Biochemist: How does an antibody grip a surface that mixes acidic side chains, which favor water, with exposed aromatic rings? That is the problem on this bacterial GFA family protein.

Target: MSSKGITGQCLCGDIKLVVATPPDHFEACHCDMCRRWGGGAFLAFDGGCDVVVTGTPSVYDSSEWAERGFCGSCGSHLFYRIKQNQQYMLPMGLFPELKQTPFTQEIFIDEKPSYYGFANETKKMTGEEAFAAFAAQGRENEE

Starting Fv: VH: QVQLVQSGAEVKKPGSSVKVSCKVSGGTFRNYIINWVRQAPGQGLEWMGRIEPFPGETNYAQKFQGRVTITADESTSTAYMELSSLRSEDTAVYYCARVLFPFALAIWGQGTMVTVSS VL: DIQMTQSPSSLSASVGDRVTITCQASQDIILFLNWYQHKPGKAPNLLISDASRLQTGVPSRFSGSGSGTHFTFTISSLQPEDIATYYCQHSAYKSPSTFGQGTKLEIK

Predicted structure:
């Protein structure tokens, strides 16, 4: 058995993603842009900076800090990527191996509309708290 | 390379309005968060408000709520700040500035002097 | 809107001195504080973002620290070209921003 991590792909298979370290948790993002992009909360995990992408995704420059990748052939959403450090946030649904990964966190809870909610017990963060956590991550290199 | 170029100096009468433009060259305008800051003579910097050109969301300082309107025109890559009911205290240099992640104002326009003569 | 209070309002120091300016927020702003240098006739110049992140091209004698409600800006060895007014600013995602009133720095 290979220890190369986990593999995901778009609906048509033209684009594949390899993540070296499988996640131990995932989050939902409720921000306006994620809901506009995918039609609901973006259920994603942090794939880190060492994601290997095979094929040629279409990339949209979505904000001052991020870009969003998708398959130009089938439309599958592939990643949200932070420009500063090339950190990938990856849709849970692209990775069939992740059925047991715990849902622990919801971010941009202050932008969540009232018409849905998750029954899961999660740590909830506003958009400001989420940006603060990201900035703090860049300054911390212990562990 | 992103640059912000503002419209020229203006002289206005009390009670009128002024509309200052900020043309952005380079980059992807709809992604930029454009802020407006002013400085009256002998005074400090004063944040007025900001806009995300898409979807057009604005946020204003309480002091200017009701008098300031910030807009953006994606087709010309230009943001605007309009200040109404001008008073002599509104005499200032008005700046536009672009956010650099996470929220600092790294790129500034050259400034626009607005003089309100009583 | 959050109030930002700088201290001192003015300061005179000699070349080579360590200079310290503080900024206090009226409520917890986590790390969303920036420092600017402003010289007459020019646009403000961003020195430090996120309380402590030095901007590219800014000399290493400039530094910042703090979180929550109390923040400190330091020039470790004052140079003649550092004559300016210095401002702190609270700026965060989708909330109103506020500048401190400024600190005018002069050389003795």
């Amino acid at each position: 058995m290979s220890s190369k991590g986990i593999t995901g792909q778009c609906l048509c298979g033209d684009i594949k993603l390899v993540v070296a370290t499988p996640p131990d948790h995932f989050e939902a993002c409720h921000c306006d842009m994620c809901r506009r992009w995918g039609g609901g909360a973006f259920l994603a995990f942090d794939g880190g900076c060492d994601v290997v992408v095979t094929g040629t995704p279409s990339v949209y420059d979505s904000s001052e800090w991020a870009e969003r990748g998708f398959c130009g052939s089938c439309g599958s959403h592939l990643f949200y990527r932070i420009k500063q450090n090339q950190q990938y946030m990856l849709p849970m649904g692209l990775f069939p191996e992740l059925k047991q990964t715990p849902f622990t966190q919801e971010i941009f809870i202050d932008e969540k509309p009232s018409y849905y909610g998750f029954a899961n017990e999660t740590k909830k963060m506003t958009g400001e708290e989420a940006f603060a956590a990201f900035a703090a991550q860049g300054r911390e290199n212990e562990e | 390379q992103v640059q912000l170029v503002q419209s020229g100096a203006e002289v206005k009468k009390p009670g009128s309005s002024v509309k200052v433009s900020c043309k952005v060259s380079g980059g992807t305008f709809r992604n930029y968060i454009i802020n407006w800051v002013r400085q009256a003579p002998g005074q400090g910097l004063e944040w007025m408000g900001r806009i995300e050109p898409f979807p057009g969301e604005t946020n204003y300082a309480q002091k200017f709520q009701g008098r300031v309107t910030i807009t953006a025109d994606e087709s010309t890559s230009t943001a605007y700040m309009e200040l109404s009911s001008l008073r002599s205290e509104d005499t200032a240099v008005y700046y536009c500035a672009r956010v650099l992640f996470p929220f600092a104002l790294a790129i500034w326009g050259q400034g626009t002097m607005v003089t309100v003569s009583s | 809107d959050i109030q930002m209070t700088q201290s001192p309002s003015s300061l005179s120091a000699s070349v080579g001195d360590r200079v310290t300016i503080t900024c206090q927020a009226s409520q917890d702003i986590i790390l969303f504080l920036n420092w600017y240098q402003h010289k007459p006739g020019k646009a403000p110049n961003l020195l430090i973002s996120d309380a402590s992140r030095l901007q590219t091209g800014v000399p290493s004698r400039f530094s910042g620290s703090g979180s929550g409600t109390h923040f400190t800006f330091t020039i470790s060895s004052l140079q003649p070209e550092d004559i300016a007014t210095y401002y702190c600013q609270h700026s965060a995602y989708k909330s109103p921003s506020t500048f401190g009133q400024g600190t005018k720095l002069e050389i003795k």

Structural biologist: Every structure and ranking here is a prediction; no affinity is measured. HC and LC mark the antibody's heavy and light chains, each numbered sequentially, and unmarked residues are the target's.

Biochemist: What about methionine in place of HC Val99?

Structural biologist: It is predicted to be harmless, with no gain. Either side chain only grazes Glu64, so valine stays.

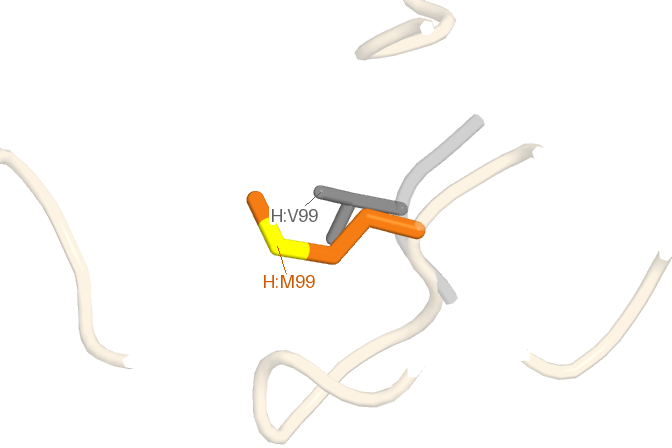
Methionine in place of HC Val99, with no target residue near enough to draw; close-ups show old side chains gray, new ones orange and target residues blue. These views use one predicted model apiece and draw its polar contacts as dashes; the description keeps to bonds found in a majority of the models.

Biochemist: Phenylalanine in place of HC Arg30, alanine in place of HC Asn31, and leucine in place of LC Phe32?

Structural biologist: That candidate ranks far lower, with no reliable binding geometry. HC Asn31 normally hydrogen-bonds to Asp61, LC Phe32 lies against Glu128, Phe131 and Ala132, and HC Arg30 skims Tyr60. Lost bonding and packing could both contribute.

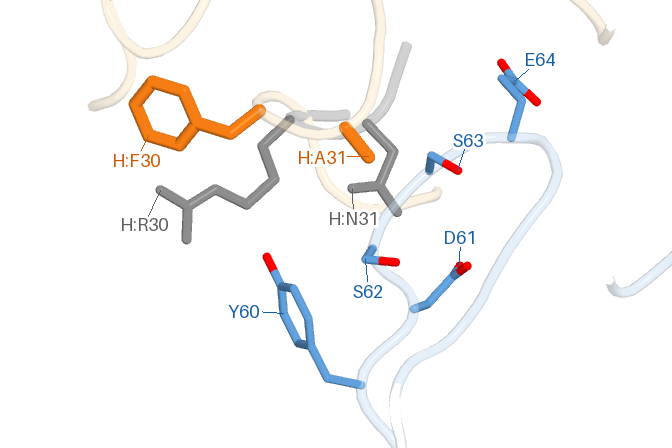
Phenylalanine and alanine at HC 30 and 31, near Tyr60, Asp61 and Ser63.

Biochemist: Asparagine in place of HC Thr28?

Structural biologist: This ranks higher and becomes the current lead. Both residues hydrogen-bond to Asp61. Elsewhere, LC Ile30 gains contact with Glu129, while HC Ile33 loses a backbone bond to Glu64. The contacts don't clearly explain the gain.

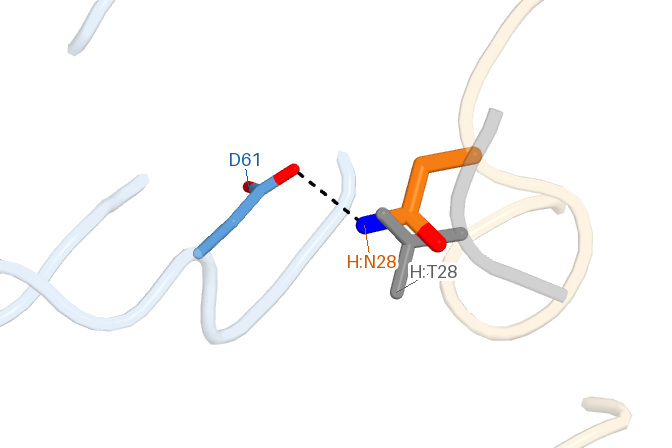
Asparagine in place of HC Thr28, beside Asp61.

Biochemist: Leucine in place of LC Ile30, serine in place of LC Ala92, and arginine in place of LC Ser95?

Structural biologist: Together they are expected to enhance affinity, and all carry forward. Leucine keeps isoleucine's contacts with Glu128, Glu129 and Ala132. Serine adds a hydrogen bond to Glu128, and arginine turns a hydrogen bond with that glutamate into a salt bridge. Better pairing of the carboxylate is a plausible cause, though no change is isolated.

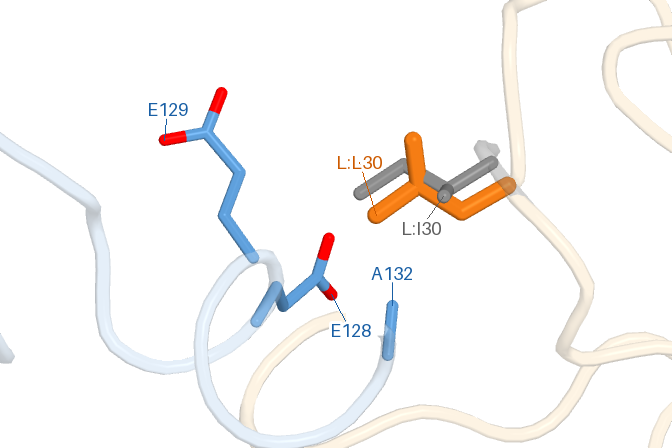
Leucine in place of LC Ile30, beside Glu128, Glu129 and Ala132.

Biochemist: Isoleucine in place of HC Phe101?

Structural biologist: The prediction is that it's harmful. Phenylalanine nestles against Trp65, Phe131 and Phe134, whereas isoleucine makes no lasting contact. A hydrogen bond from HC Arg30 to Tyr60 also disappears. This aromatic cluster seems to need a ring's reach and flat face.

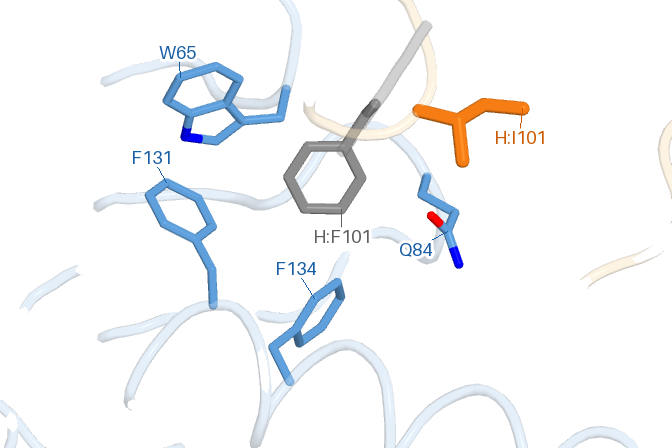
Isoleucine in place of HC Phe101, near Trp65, Phe131 and Phe134.

Biochemist: Glycine in place of HC Asn28, isoleucine in place of LC Leu30, and proline in place of LC Tyr93?

Structural biologist: Expect greatly reduced affinity. Isoleucine preserves leucine's contacts, but glycine loses the bond to Asp61. Proline touches Glu128 and Phe131, giving up tyrosine's contacts with Phe108 and Gly127 and its hydrogen bond to Glu111. New bonds from HC Tyr32 to Asp61 and Lys83 apparently cannot compensate.

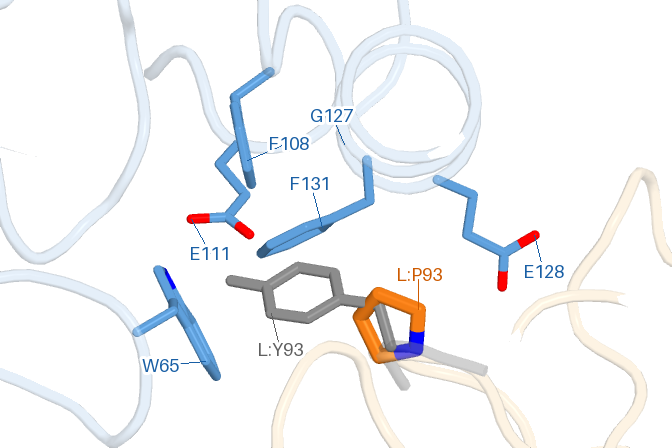
Proline in place of LC Tyr93, near Phe108, Glu111 and Phe131.

Biochemist: Valine in place of HC Phe103?

Structural biologist: It ranks below the current lead. Phenylalanine rests against Phe131, and valine is probably too short to hold that contact.

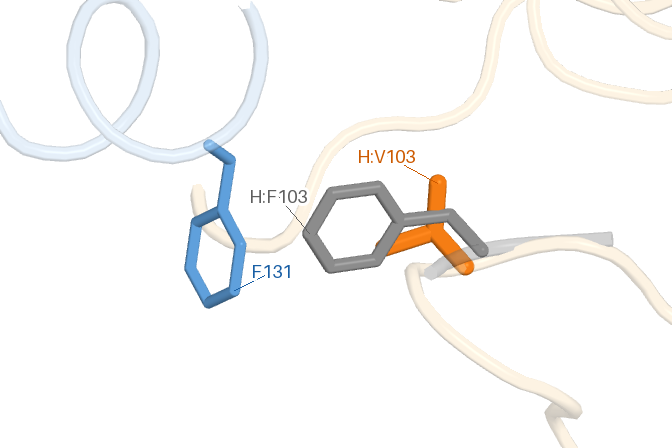
Valine in place of HC Phe103, near Phe131.

Biochemist: Threonine in place of HC Arg98, serine in place of HC Phe101, and leucine in place of LC Arg95?

Structural biologist: These are predicted to be very harmful, and the complex cannot be placed with confidence. The arginines' salt bridges to Glu64 and Glu128 become impossible, and the ring facing the aromatic cluster is gone. The blame can't be apportioned.

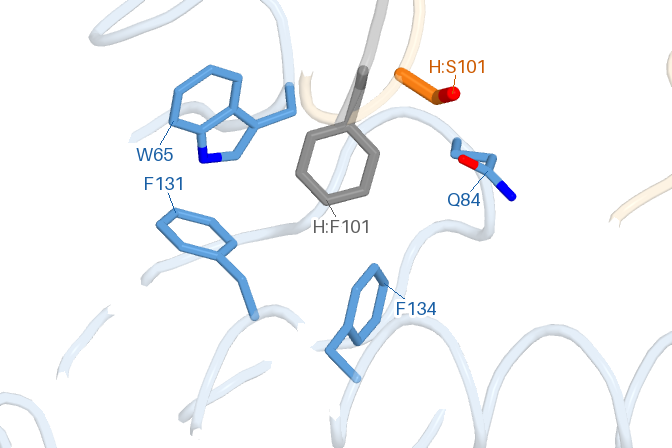
Serine in place of HC Phe101, near Trp65, Phe131 and Phe134.

Biochemist: Isoleucine in place of HC Leu100?

Structural biologist: The ranking hardly moves. Neither isomer engages the target consistently, and leucine stays.

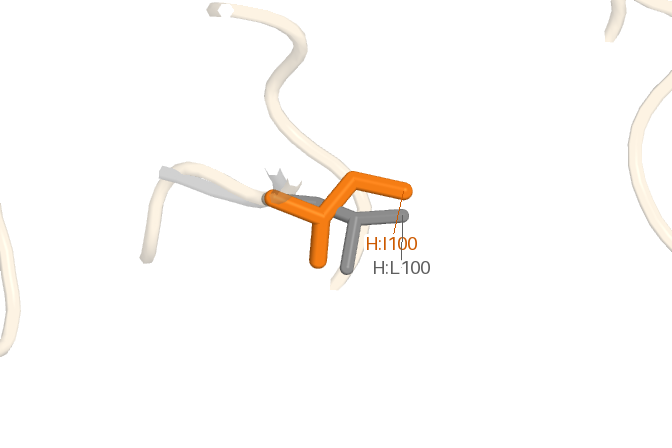
Isoleucine in place of HC Leu100, with no target residue near enough to draw.

Biochemist: Phenylalanine in place of HC Tyr32, proline in place of LC Leu30, and lysine in place of LC Arg53?

Structural biologist: Affinity is expected to fall. Phenylalanine still meets Glu64, but proline keeps only Ala132, losing Glu128 and Glu129. Lysine merely brushes Gln84 and Glu142, without arginine's salt bridge to the latter, so charge alone may not suffice there.

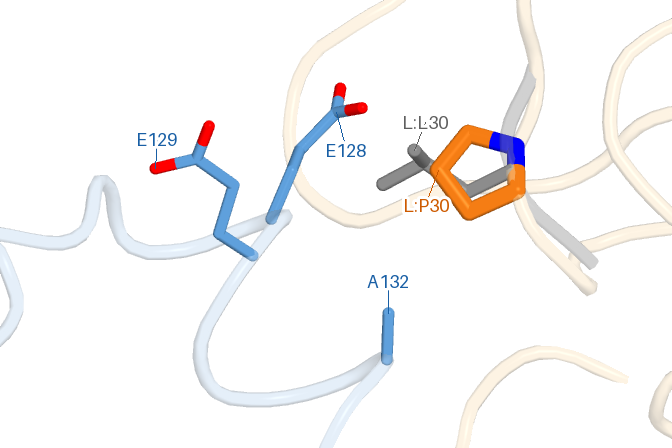
Proline in place of LC Leu30, near Glu128, Glu129 and Ala132.

Biochemist: Asparagine in place of HC Tyr32, glutamate in place of LC Ser92, and tryptophan in place of LC Lys94?

Structural biologist: This candidate ranks much lower. Asparagine scarcely reaches Glu64, which tyrosine leans against. Glutamate puts negative charge beside Glu128, where serine offers a hydrogen bond. Unlike the loosely engaged lysine, tryptophan covers Phe108, Gly127, Glu128 and Phe131, but LC Tyr93 loses Phe108 and Glu111. Repulsion and competition for space are both plausible.

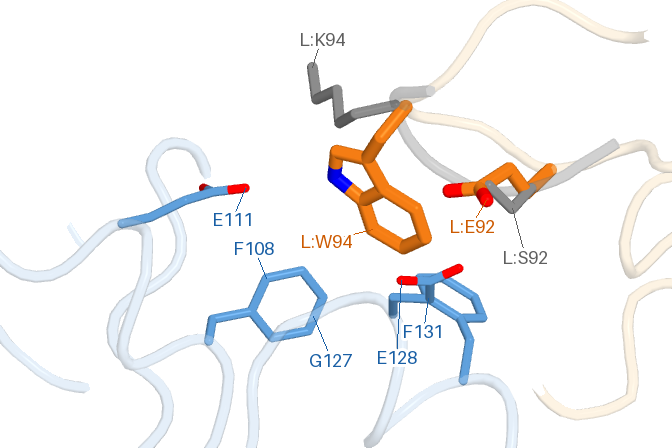
Glutamate and tryptophan at LC 92 and 94, near Phe108, Glu128 and Phe131.

Biochemist: Leucine in place of HC Phe103, aspartate in place of LC Tyr93, and serine in place of LC Arg95?

Structural biologist: A large loss of affinity is predicted, with no dependable arrangement of the complex. The changes remove rings that meet Phe131 and the salt bridge to Glu128. Aspartate might also repel Glu111, tyrosine's bonding partner.

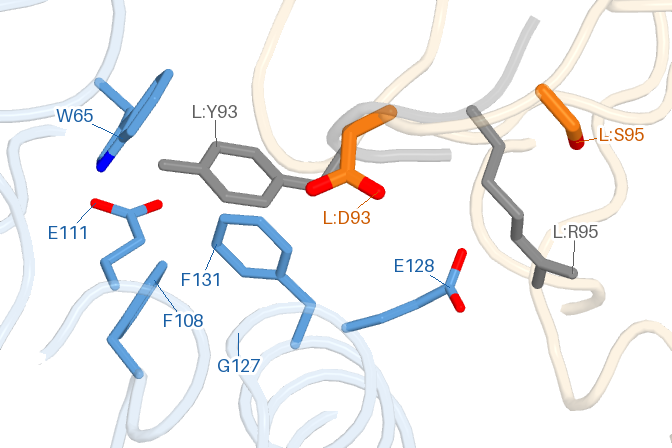
Aspartate and serine at LC 93 and 95, near Glu111, Glu128 and Phe131.

Biochemist: Isoleucine in place of LC Leu31?

Structural biologist: It ranks about level. Contact shifts along the helix from Ala135 and Ala136 to Ala132, apparently an even trade. Leucine remains.

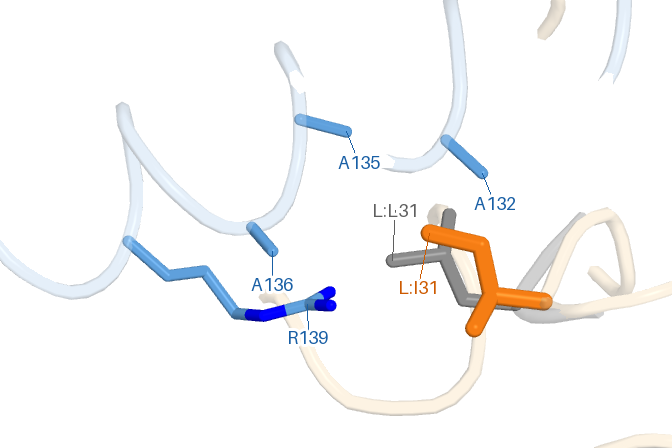
Isoleucine in place of LC Leu31, near Ala132, Ala135 and Ala136.

Biochemist: Leucine in place of HC Asn31, lysine in place of LC Arg53, and aspartate in place of LC Tyr93?

Structural biologist: The combination is predicted to be severely harmful, leaving the binding geometry uncertain. Leucine's side chain cannot bond to Asp61, lysine may miss Glu142, and aspartate trades a ring against Phe108 and Phe131 for an acid near Glu111. Any could contribute.

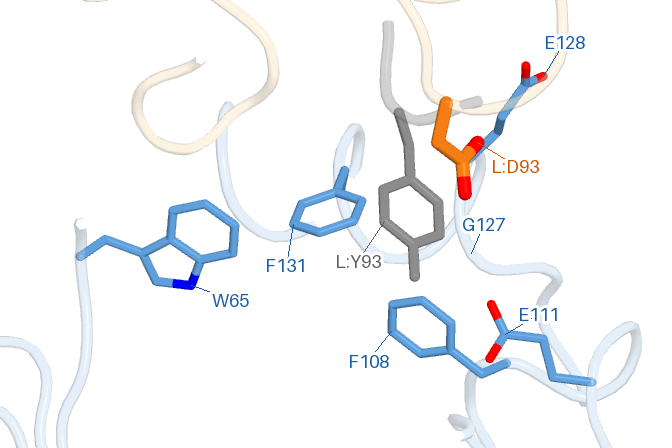
Aspartate in place of LC Tyr93, near Phe108, Glu111 and Phe131.

Biochemist: Histidine in place of HC Phe54?

Structural biologist: Harmless, by prediction, but no better. Neither ring holds onto the target, though LC Tyr93 gains contact with Trp65. The current lead stands.

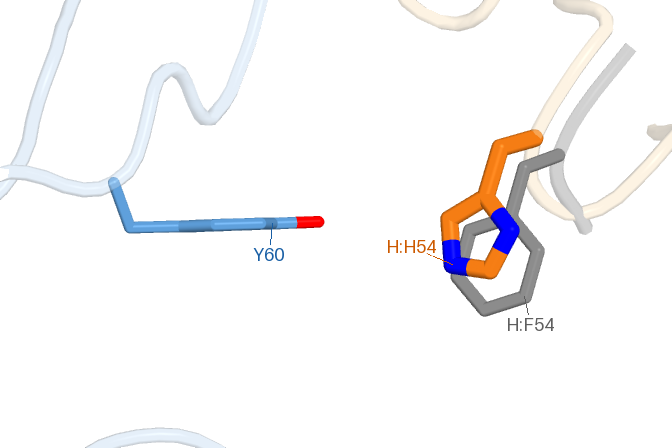
Histidine in place of HC Phe54, near Tyr60.

Biochemist: Which design comes out best overall?

Structural biologist: The one carrying HC Asn28 with LC Leu30, Ser92 and Arg95. It ranks far above the start, with a moderately confident predicted interface.

Final Fv: VH: QVQLVQSGAEVKKPGSSVKVSCKVSGGNFRNYIINWVRQAPGQGLEWMGRIEPFPGETNYAQKFQGRVTITADESTSTAYMELSSLRSEDTAVYYCARVLFPFALAIWGQGTMVTVSS VL: DIQMTQSPSSLSASVGDRVTITCQASQDILLFLNWYQHKPGKAPNLLISDASRLQTGVPSRFSGSGSGTHFTFTISSLQPEDIATYYCQHSSYKRPSTFGQGTKLEIK

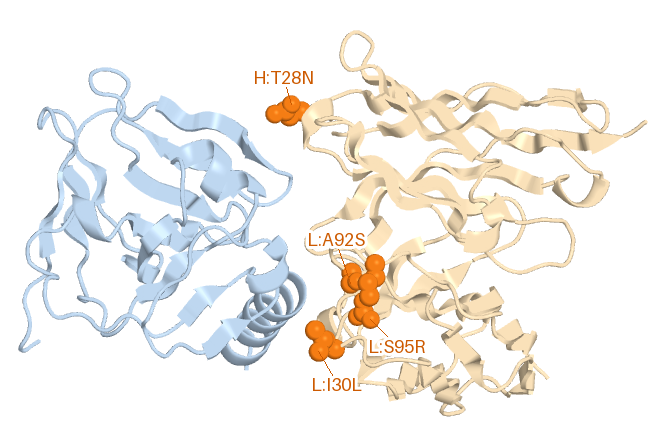
The final complex, target pale blue and binder pale orange, with side chains that differ from the start as orange spheres.

Biochemist: So what does this target want?

Structural biologist: The predictions favor aromatic rings against its aromatic patch, most clearly HC Phe101 and Phe103, where single changes to aliphatic residues rank lower. Evidence from combined changes also supports LC Phe32 and LC Tyr93, whose hydroxyl suits Glu111.

Around that patch, they favor hydrogen-bond donors and positive charges facing the acids: HC Asn28 and Asn31 for Asp61, HC Arg98 for Glu64, LC Ser92 and Arg95 for Glu128, and LC Arg53 for Glu142. Leucine or isoleucine fits along the helix at LC 30 and 31, while HC 54, 99 and 100 tolerate the conservative changes tried. The predictions argue against shrinking the contacting rings, removing partners for the carboxylates, or placing acids near Glu111 and Glu128.